Designing a minibinder for a NifB/NifX family protein

The starting design is a 91-residue minibinder of four helices, set against a NifB/NifX family molybdenum-iron cluster-binding protein from Pleomorphochaeta sp. The structures and binding effects described here are computed rather than measured, and may be mistaken.

Target sequence: MKIGIALMEKNIEKDINQTFARAPYFAIYNSDNKEVVYFNNAAKDVSGGAGVKAAQFFVDNNVDAIIAYRLGENAVQVLTKSNIKLFAPREELTAINNINLLIDNELNTLVDIHSGYHHG

Starting binder: SLTLLELYEMIDEKDKDKAYKELKRLAREALEKNDEESYEKLYKSKDEWIEILYKKYKGLTYEQVKAVVEDFLEEAYMDVEYEIAEYNKNN

The predicted pose of the binder on its target:
Amino acid sequence: MKIGIALMEKNIEKDINQTFARAPYFAIYNSDNKEVVYFNNAAKDVSGGAGVKAAQFFVDNNVDAIIAYRLGENAVQVLTKSNIKLFAPREELTAINNINLLIDNELNTLVDIHSGYHHG
Amino acid sequence: SLTLLELYEMIDEKDKDKAYKELKRLAREALEKNDEESYEKLYKSKDEWIEILYKKYKGLTYEQVKAVVEDFLEEAYMDVEYEIAEYNKNN
């Protein structure tokens, strides 16, 4: 199972980043071989579309699940269309500890989906 | 039908930069002041940007332009919420 996360540093012993699309780094952990690959987020500084670009990056890398604090509505649509499962991290735990909880089916589904604005 | 990512690629970077920067500035004002007037300015600017880009990009439908501009607002709002939360945590 391939698990995607956003990070401030290239180190899964650190916390999952509070932002998804503006994080400087991504990681993909493969539970089958226990290997991690780190990536620079090319979209972190774009003027608009960062969320959908970050989502598409994980789609293109064939991830099965993402652990994130919050996602925008359009990013969620990209991910769920590709059958990527979305989970909420436990705030007190590092990225690797959250990954291990996901593997053990102990993380909750992500429910904090930001709609972006108030409707008039 | 075009995806939102494909729509972003069809709009000039200078136009995206202007729209995003203005929506972000107004989103920050609205979140900081938290009053009806500042939110009205934000939503009015969103609607004005829909009209500006719709007039400029003849190959796009109104709904396609609206989808892009509403995503600009969503991202700007989320970015500002995070920046305000980080500032308050450190001060």

Binder helix 4 makes most of the contacts, reaching the target's R22, glycine-rich G48–G51 stretch and R70–N74 segment. Helix 1 rests by target V52, helix 2 by target S47, and helix 3 by the target's histidine-rich tail. Each mutant is compared with the parent sequence, the best design so far. All mutations are in the binder.

1. What does E70M/E75K do? Result: It is predicted to weaken binding greatly, and the model cannot place the mutant reliably. Binder E70 only grazes target Y117, but E75 forms a salt bridge with target R22 and hydrogen bonds to the G49–G51 backbone. Lysine probably suits neither the arginine's positive charge nor the backbone NH groups.

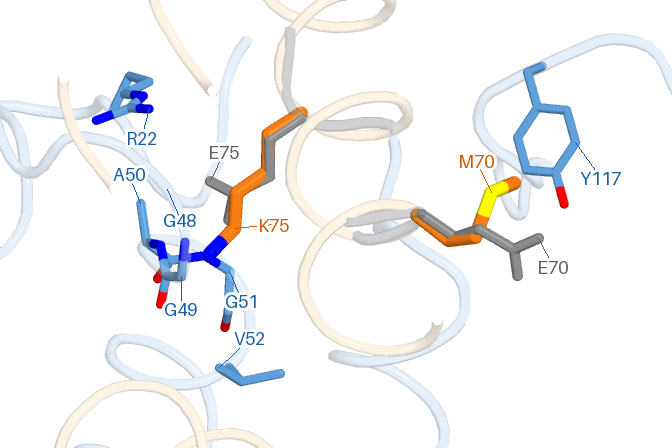
E75K/E70M laid onto the parent's pose near target R22, G48–V52 and Y117, with old side chains gray, new ones orange and target residues blue. Dashes in these pictures mark polar contacts in a single prediction; the description keeps to bonds found in a majority of the models.

2. How does L5Y/Y20Q/E74N fare? Result: The mutant is far less likely to bind, by the model. Binder Y5 keeps the leucine's neighbors, while Q20 loses target R22 and G48. The asparagine at binder 74 leaves target G72 and E73 for H114 and G116. Any of these changes could contribute.

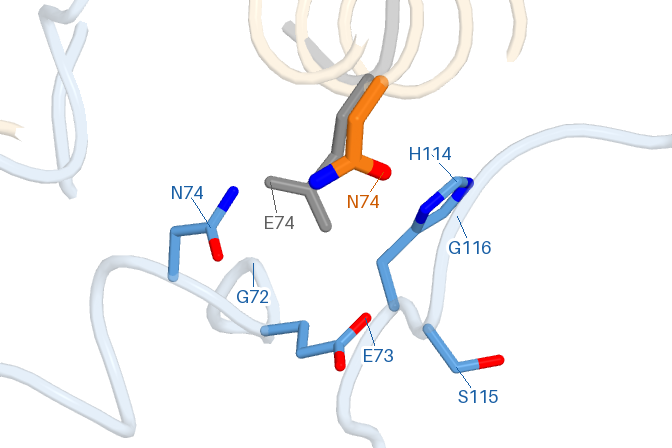
E74N beside target G72–N74 and H114–G116.

3. What follows from Y8F/M78Y? Result: The pair is predicted to diminish binding sharply. Without its hydroxyl, binder F8 loses the hydrogen bond to target G49, along with contact with G48 and V52. Binder Y78 retains target R70 and H114 but loses G72, perhaps because a rigid ring cannot follow the surface as methionine does.

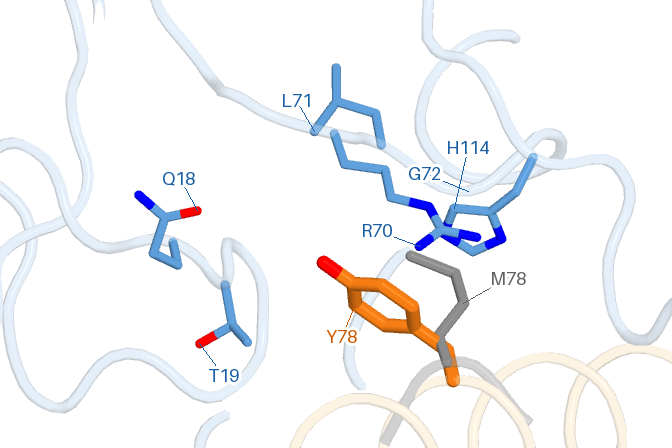
M78Y among target R70–G72 and H114.

4. What is the effect of F72K/Y77F? Result: These mutations are predicted to weaken binding. Binder K72 trades the ring's contact with target G48 for a backbone hydrogen bond to S47, and binder Y20 also loses G48. Binder F77 reaches target G116 and H118, where tyrosine only brushed H114. Uncovering G48 may be the cost.

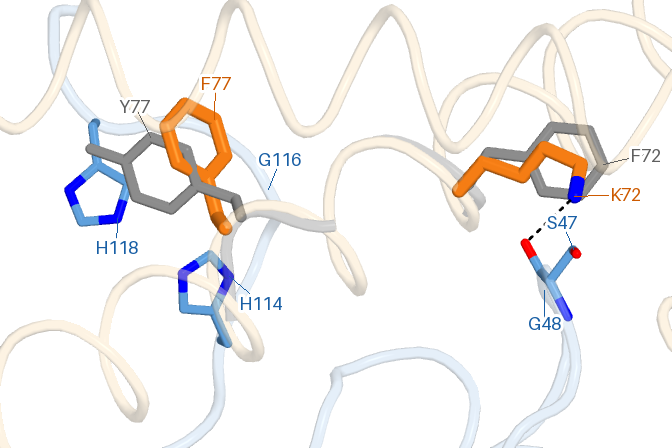
Y77F/F72K with target S47, G48, H114, G116 and H118.

5. How does Y20F/Y77F compare? Result: It is predicted to strengthen binding and becomes the parent sequence. Binder F20 gives up the hydrogen bond to target R22 but still covers S47 and G48. Binder F77 lies against target H114 and H118, and binder E81 gains a hydrogen bond to H118. Since Y77F also appears in mutant 4, F72K is the likelier cause of that decline.

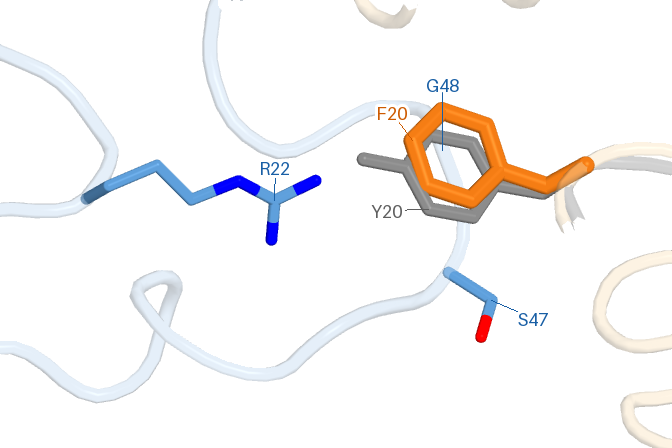
Y20F near target R22, S47 and G48.

6. What happens with D71E/F77T? Result: Binding is predicted to weaken substantially. Binder E71 preserves the hydrogen bond to target N74. The small T77 keeps target H114 but loses H118, and binder E74 and E81 lose hydrogen bonds to target N74 and H118, respectively. Threonine may offer the tail too little surface.

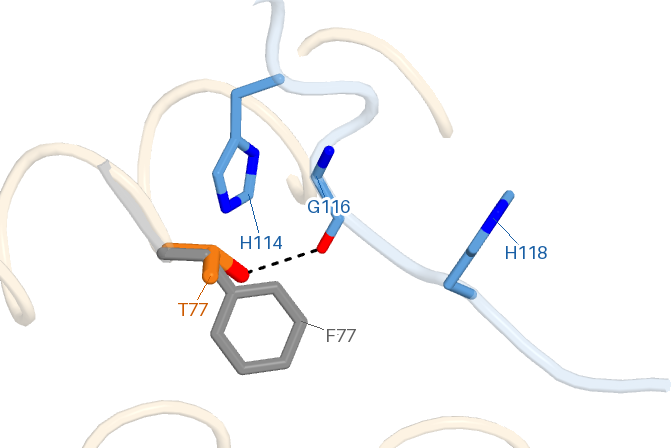
F77T facing target H114, G116 and H118.

7. What does L31M/Y43N/E75R bring? Result: By the model, the mutant is much less likely to bind, and its placement is uncertain. In the parent, binder L31 and Y43 meet the target's tail, while E75 pairs with target R22. Arginine repeats the charge reversal of mutant 1, though shrinking Y43 could also matter.

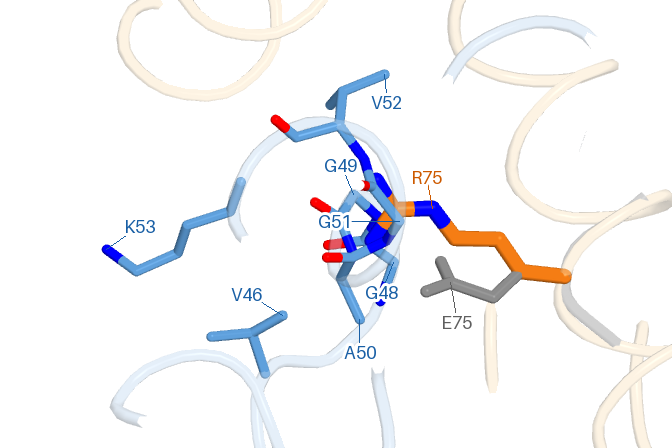
E75R laid onto the parent's pose beside target G48–K53.

8. Where does Y39F/Y43F/E74I lead? Result: The trio is predicted to boost binding and is carried forward. Binder F39 lets go of target H118, and F43 exchanges a backbone hydrogen bond to H118 for contact with H119. Binder I74 gives up glutamate's hydrogen bonds and settles against target E73, H114 and S115. Removing an acid near target E73 plausibly helps, but no mutant tests this alone.

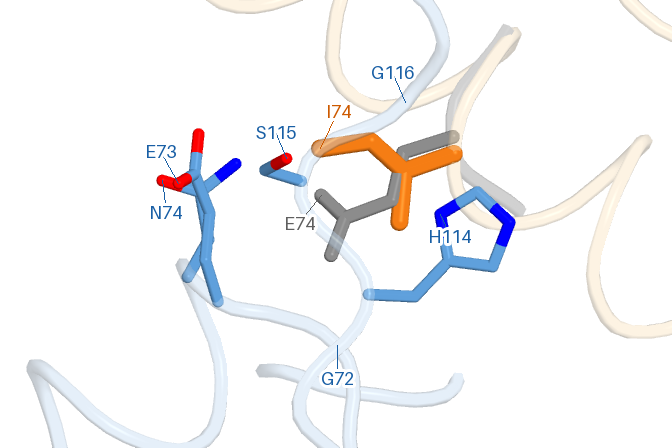
E74I between target G72–N74 and H114–G116.

9. How does the interface take E75W/F77M? Result: A large loss of binding is predicted. Binder W75 touches target A21 and G51 but forms neither the salt bridge nor the backbone hydrogen bonds. Binder M77 keeps target H114 and Y117 while losing G116. Tryptophan seems too bulky for the glycine-rich site and has no oxygen to accept hydrogen bonds.

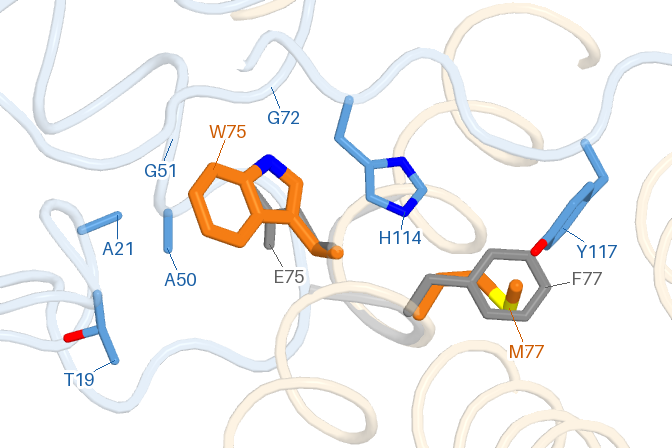
E75W/F77M near target A21, A50, G51, H114 and Y117.

10. What comes of L4Y/E75Q? Result: The pair is predicted to diminish binding greatly. Binder Y4 adds contact with target V52 and a hydrogen bond to N74, but binder Y8 loses its bond to target G49. Neutral Q75 touches target R22 without a salt bridge and hydrogen-bonds only to G51.

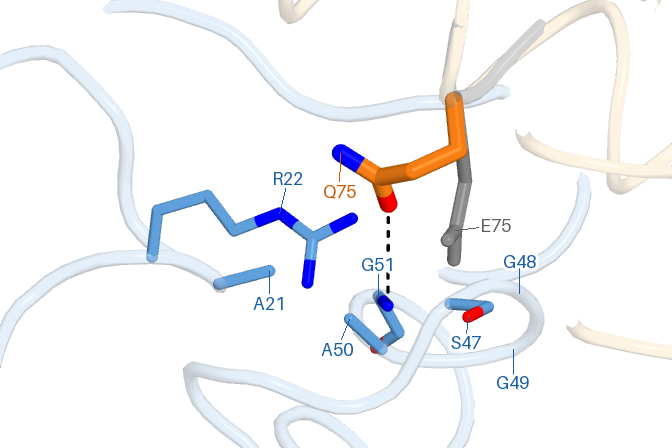
E75Q beside target A21, R22 and S47–G51.

11. And F20Q/E75Q? Result: Predicted binding is about unchanged, so the parent sequence stays. Binder Q20 retains target S47 but loses G48, and Q75 sits as in mutant 10. The salt bridge at binder 75 therefore looks dispensable here, which casts suspicion on L4Y in the previous mutant.

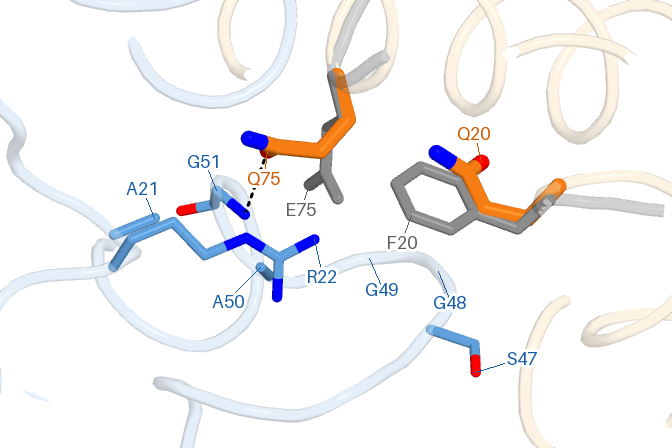
E75Q/F20Q with target R22 and S47–G51.

12. What does L4I/D71N change? Result: The mutant is less likely to bind, by the model. Binder I4 adds target V52, and N71 keeps the hydrogen bond to target N74. Nearby, binder Y8 loses target V52 and its bond to G49, while E75 loses G48 but gains a backbone bond to V52. These mixed shifts give no clear explanation.

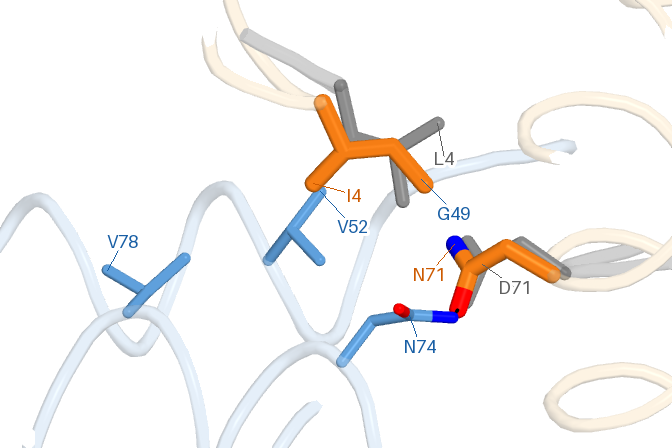
D71N/L4I near target G49, V52 and N74.

13. How does K16E/F20Y/E75K perform? Result: It is predicted to weaken binding severely, with no dependable bound arrangement. In the parent, binder K16 merely skims target S47, and F20 covers S47 and G48. As in mutants 1 and 7, a positive residue replaces binder E75 near target R22, making that the likeliest cause.

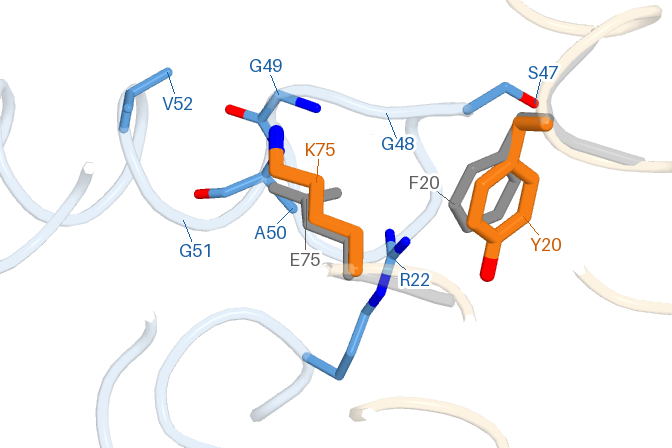
E75K/F20Y laid onto the parent's pose near target R22 and S47–V52.

14. What about Y8F/K16R? Result: The model sees little change in binding, and the parent is retained. Binder F8 loses target G48 and the hydrogen bond to G49, yet still rests against G49 and V52. Binder R16, like lysine, hardly reaches target S47. The hydroxyl appears optional, pointing to M78Y in mutant 3, although the parents differ.

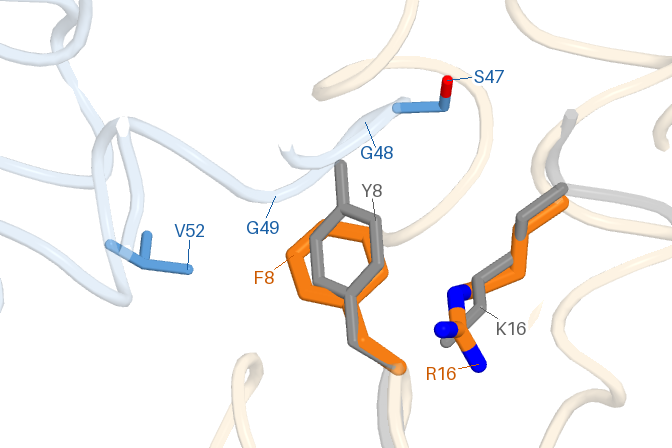
Y8F/K16R beside target S47–G49 and V52.

15. What does D17Q/I74L/E75H yield? Result: This mutant is far less likely to bind, by the model. Binder Q17 loses the hydrogen bond to target S47, and L74 shifts from target E73 and S115 toward G72. Binder H75 loses the salt bridge and hydrogen-bonds only to target G51. The tolerated Q75 does likewise, so the ring's shape or the other mutations may be responsible.

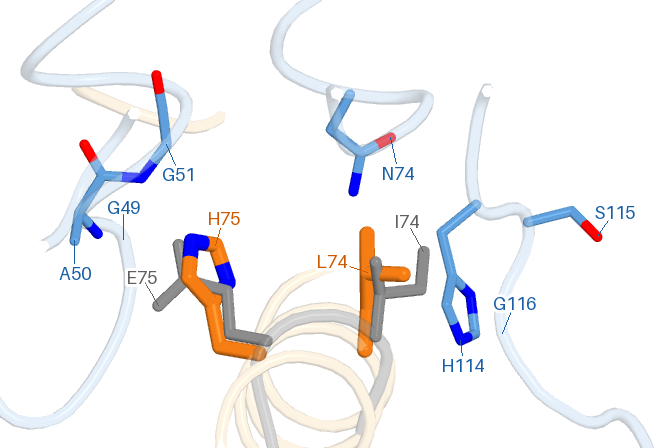
E75H/I74L with target G49–G51, N74 and H114–G116.

16. What is the outcome of L31M/F77H? Result: Predicted binding holds about level, and the parent stays. Binder 31 remains at the fringe of target Y117. Binder H77 loses target G116 but keeps H114 and Y117, adding a hydrogen bond to the latter, while binder E81 loses its bond to H114. A polar ring apparently serves here too.

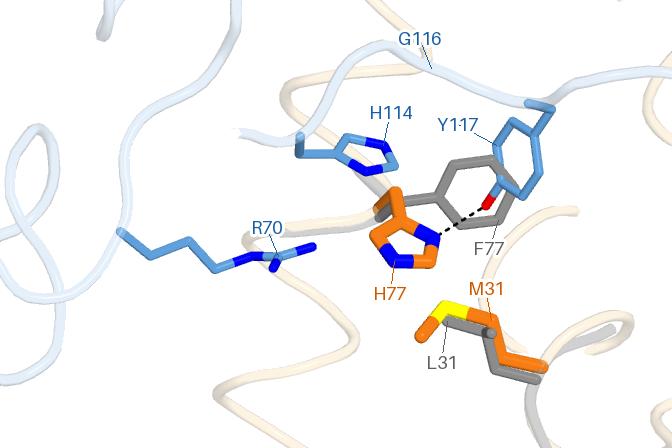
F77H/L31M near target H114, G116 and Y117.

17. How does F39A/Y82H turn out? Result: The mutant is about as likely to bind as the parent, by the model, and is not adopted. Binder A39 touches target H119, where phenylalanine has no consistent contact. Binder H82 keeps target T19 but loses Q18. Neither position seems to need its large ring.

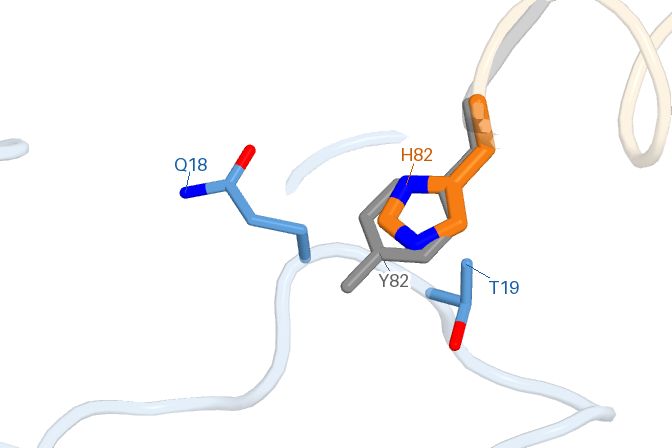
Y82H beside target Q18 and T19.

18. What does I74V/F77L/M78F produce? Result: Binding is predicted to diminish steeply. Binder V74 and L77 are smaller than the residues they replace and retain only glancing contacts, both losing target H114. Binder F78 loses target G72, as tyrosine does in mutant 3. Looser packing along helix 4 is a plausible cause.

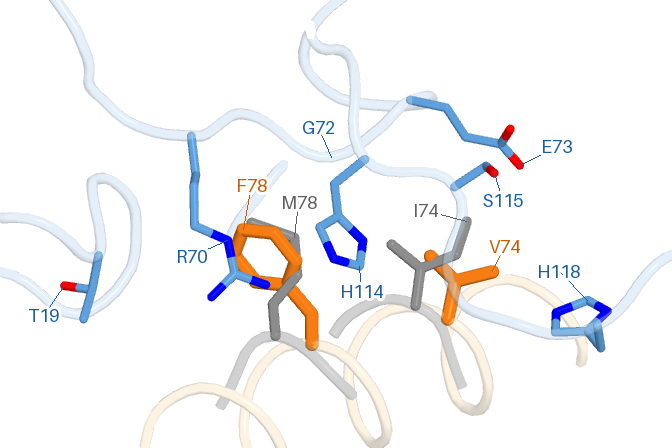
M78F/I74V among target R70, G72, E73, H114 and S115.

19. How does F72M/E75D fare? Result: It is predicted to strengthen binding and becomes the parent sequence. Binder M72 only brushes target S47 and G48. The shorter D75 gives up the salt bridge to target R22 and the bond to G51, but keeps backbone hydrogen bonds to G49 and A50. Binder K46 gains a backbone bond to target H119. Aspartate may fit the glycine-rich loop more neatly, though the two mutations cannot be separated.

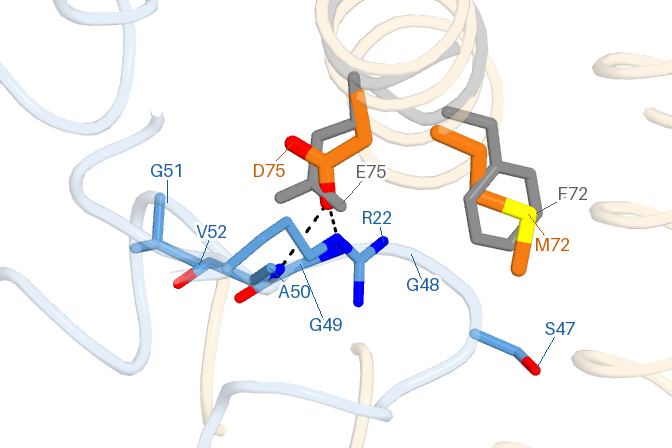
E75D/F72M near target R22 and S47–V52.

The best design overall is mutant 19, which carries Y20F/Y39F/Y43F/F72M/E74I/E75D/Y77F. It has a confidently modelled interface and is predicted to bind far better than the start.

Final binder: SLTLLELYEMIDEKDKDKAFKELKRLAREALEKNDEESFEKLFKSKDEWIEILYKKYKGLTYEQVKAVVEDMLIDAFMDVEYEIAEYNKNN

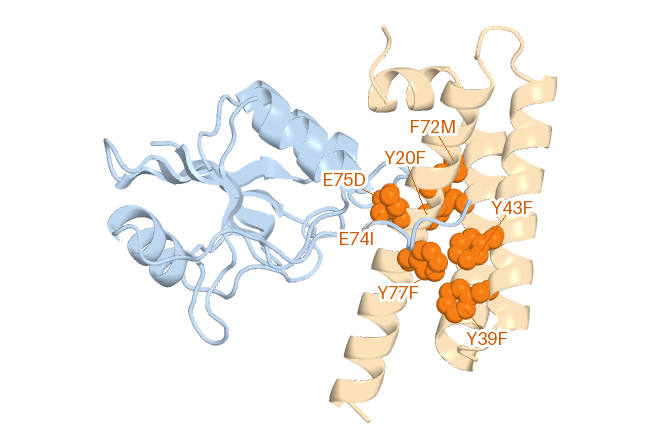
The final complex, with the target pale blue, the binder pale orange and side chains that differ from the start as orange spheres.

What does this target want from a binder? The predictions favor a small acid at binder 75, accepting hydrogen bonds from the target's G49–A50 backbone. They favor isoleucine at binder 74 against target E73 and S115, a ring such as phenylalanine or histidine at 77 against H114 and Y117, and flexible methionine at 78 along R70–G72. Aromatic rings at binder 8 and 20 cover the glycine-rich loop and appear not to need hydroxyls. Binder L4 and D71 meet target N74, and the untested D79 and E81 supply salt bridges to target R22 and R70.

The predictions most consistently disfavor a positive charge at binder 75. Rings at 75 or 78, non-aromatic residues at 77, lysine at 72 and replacements at 4 or 71 also appear only in mutants predicted to bind less well. Because every mutant combines mutations, each of these preferences remains an inference.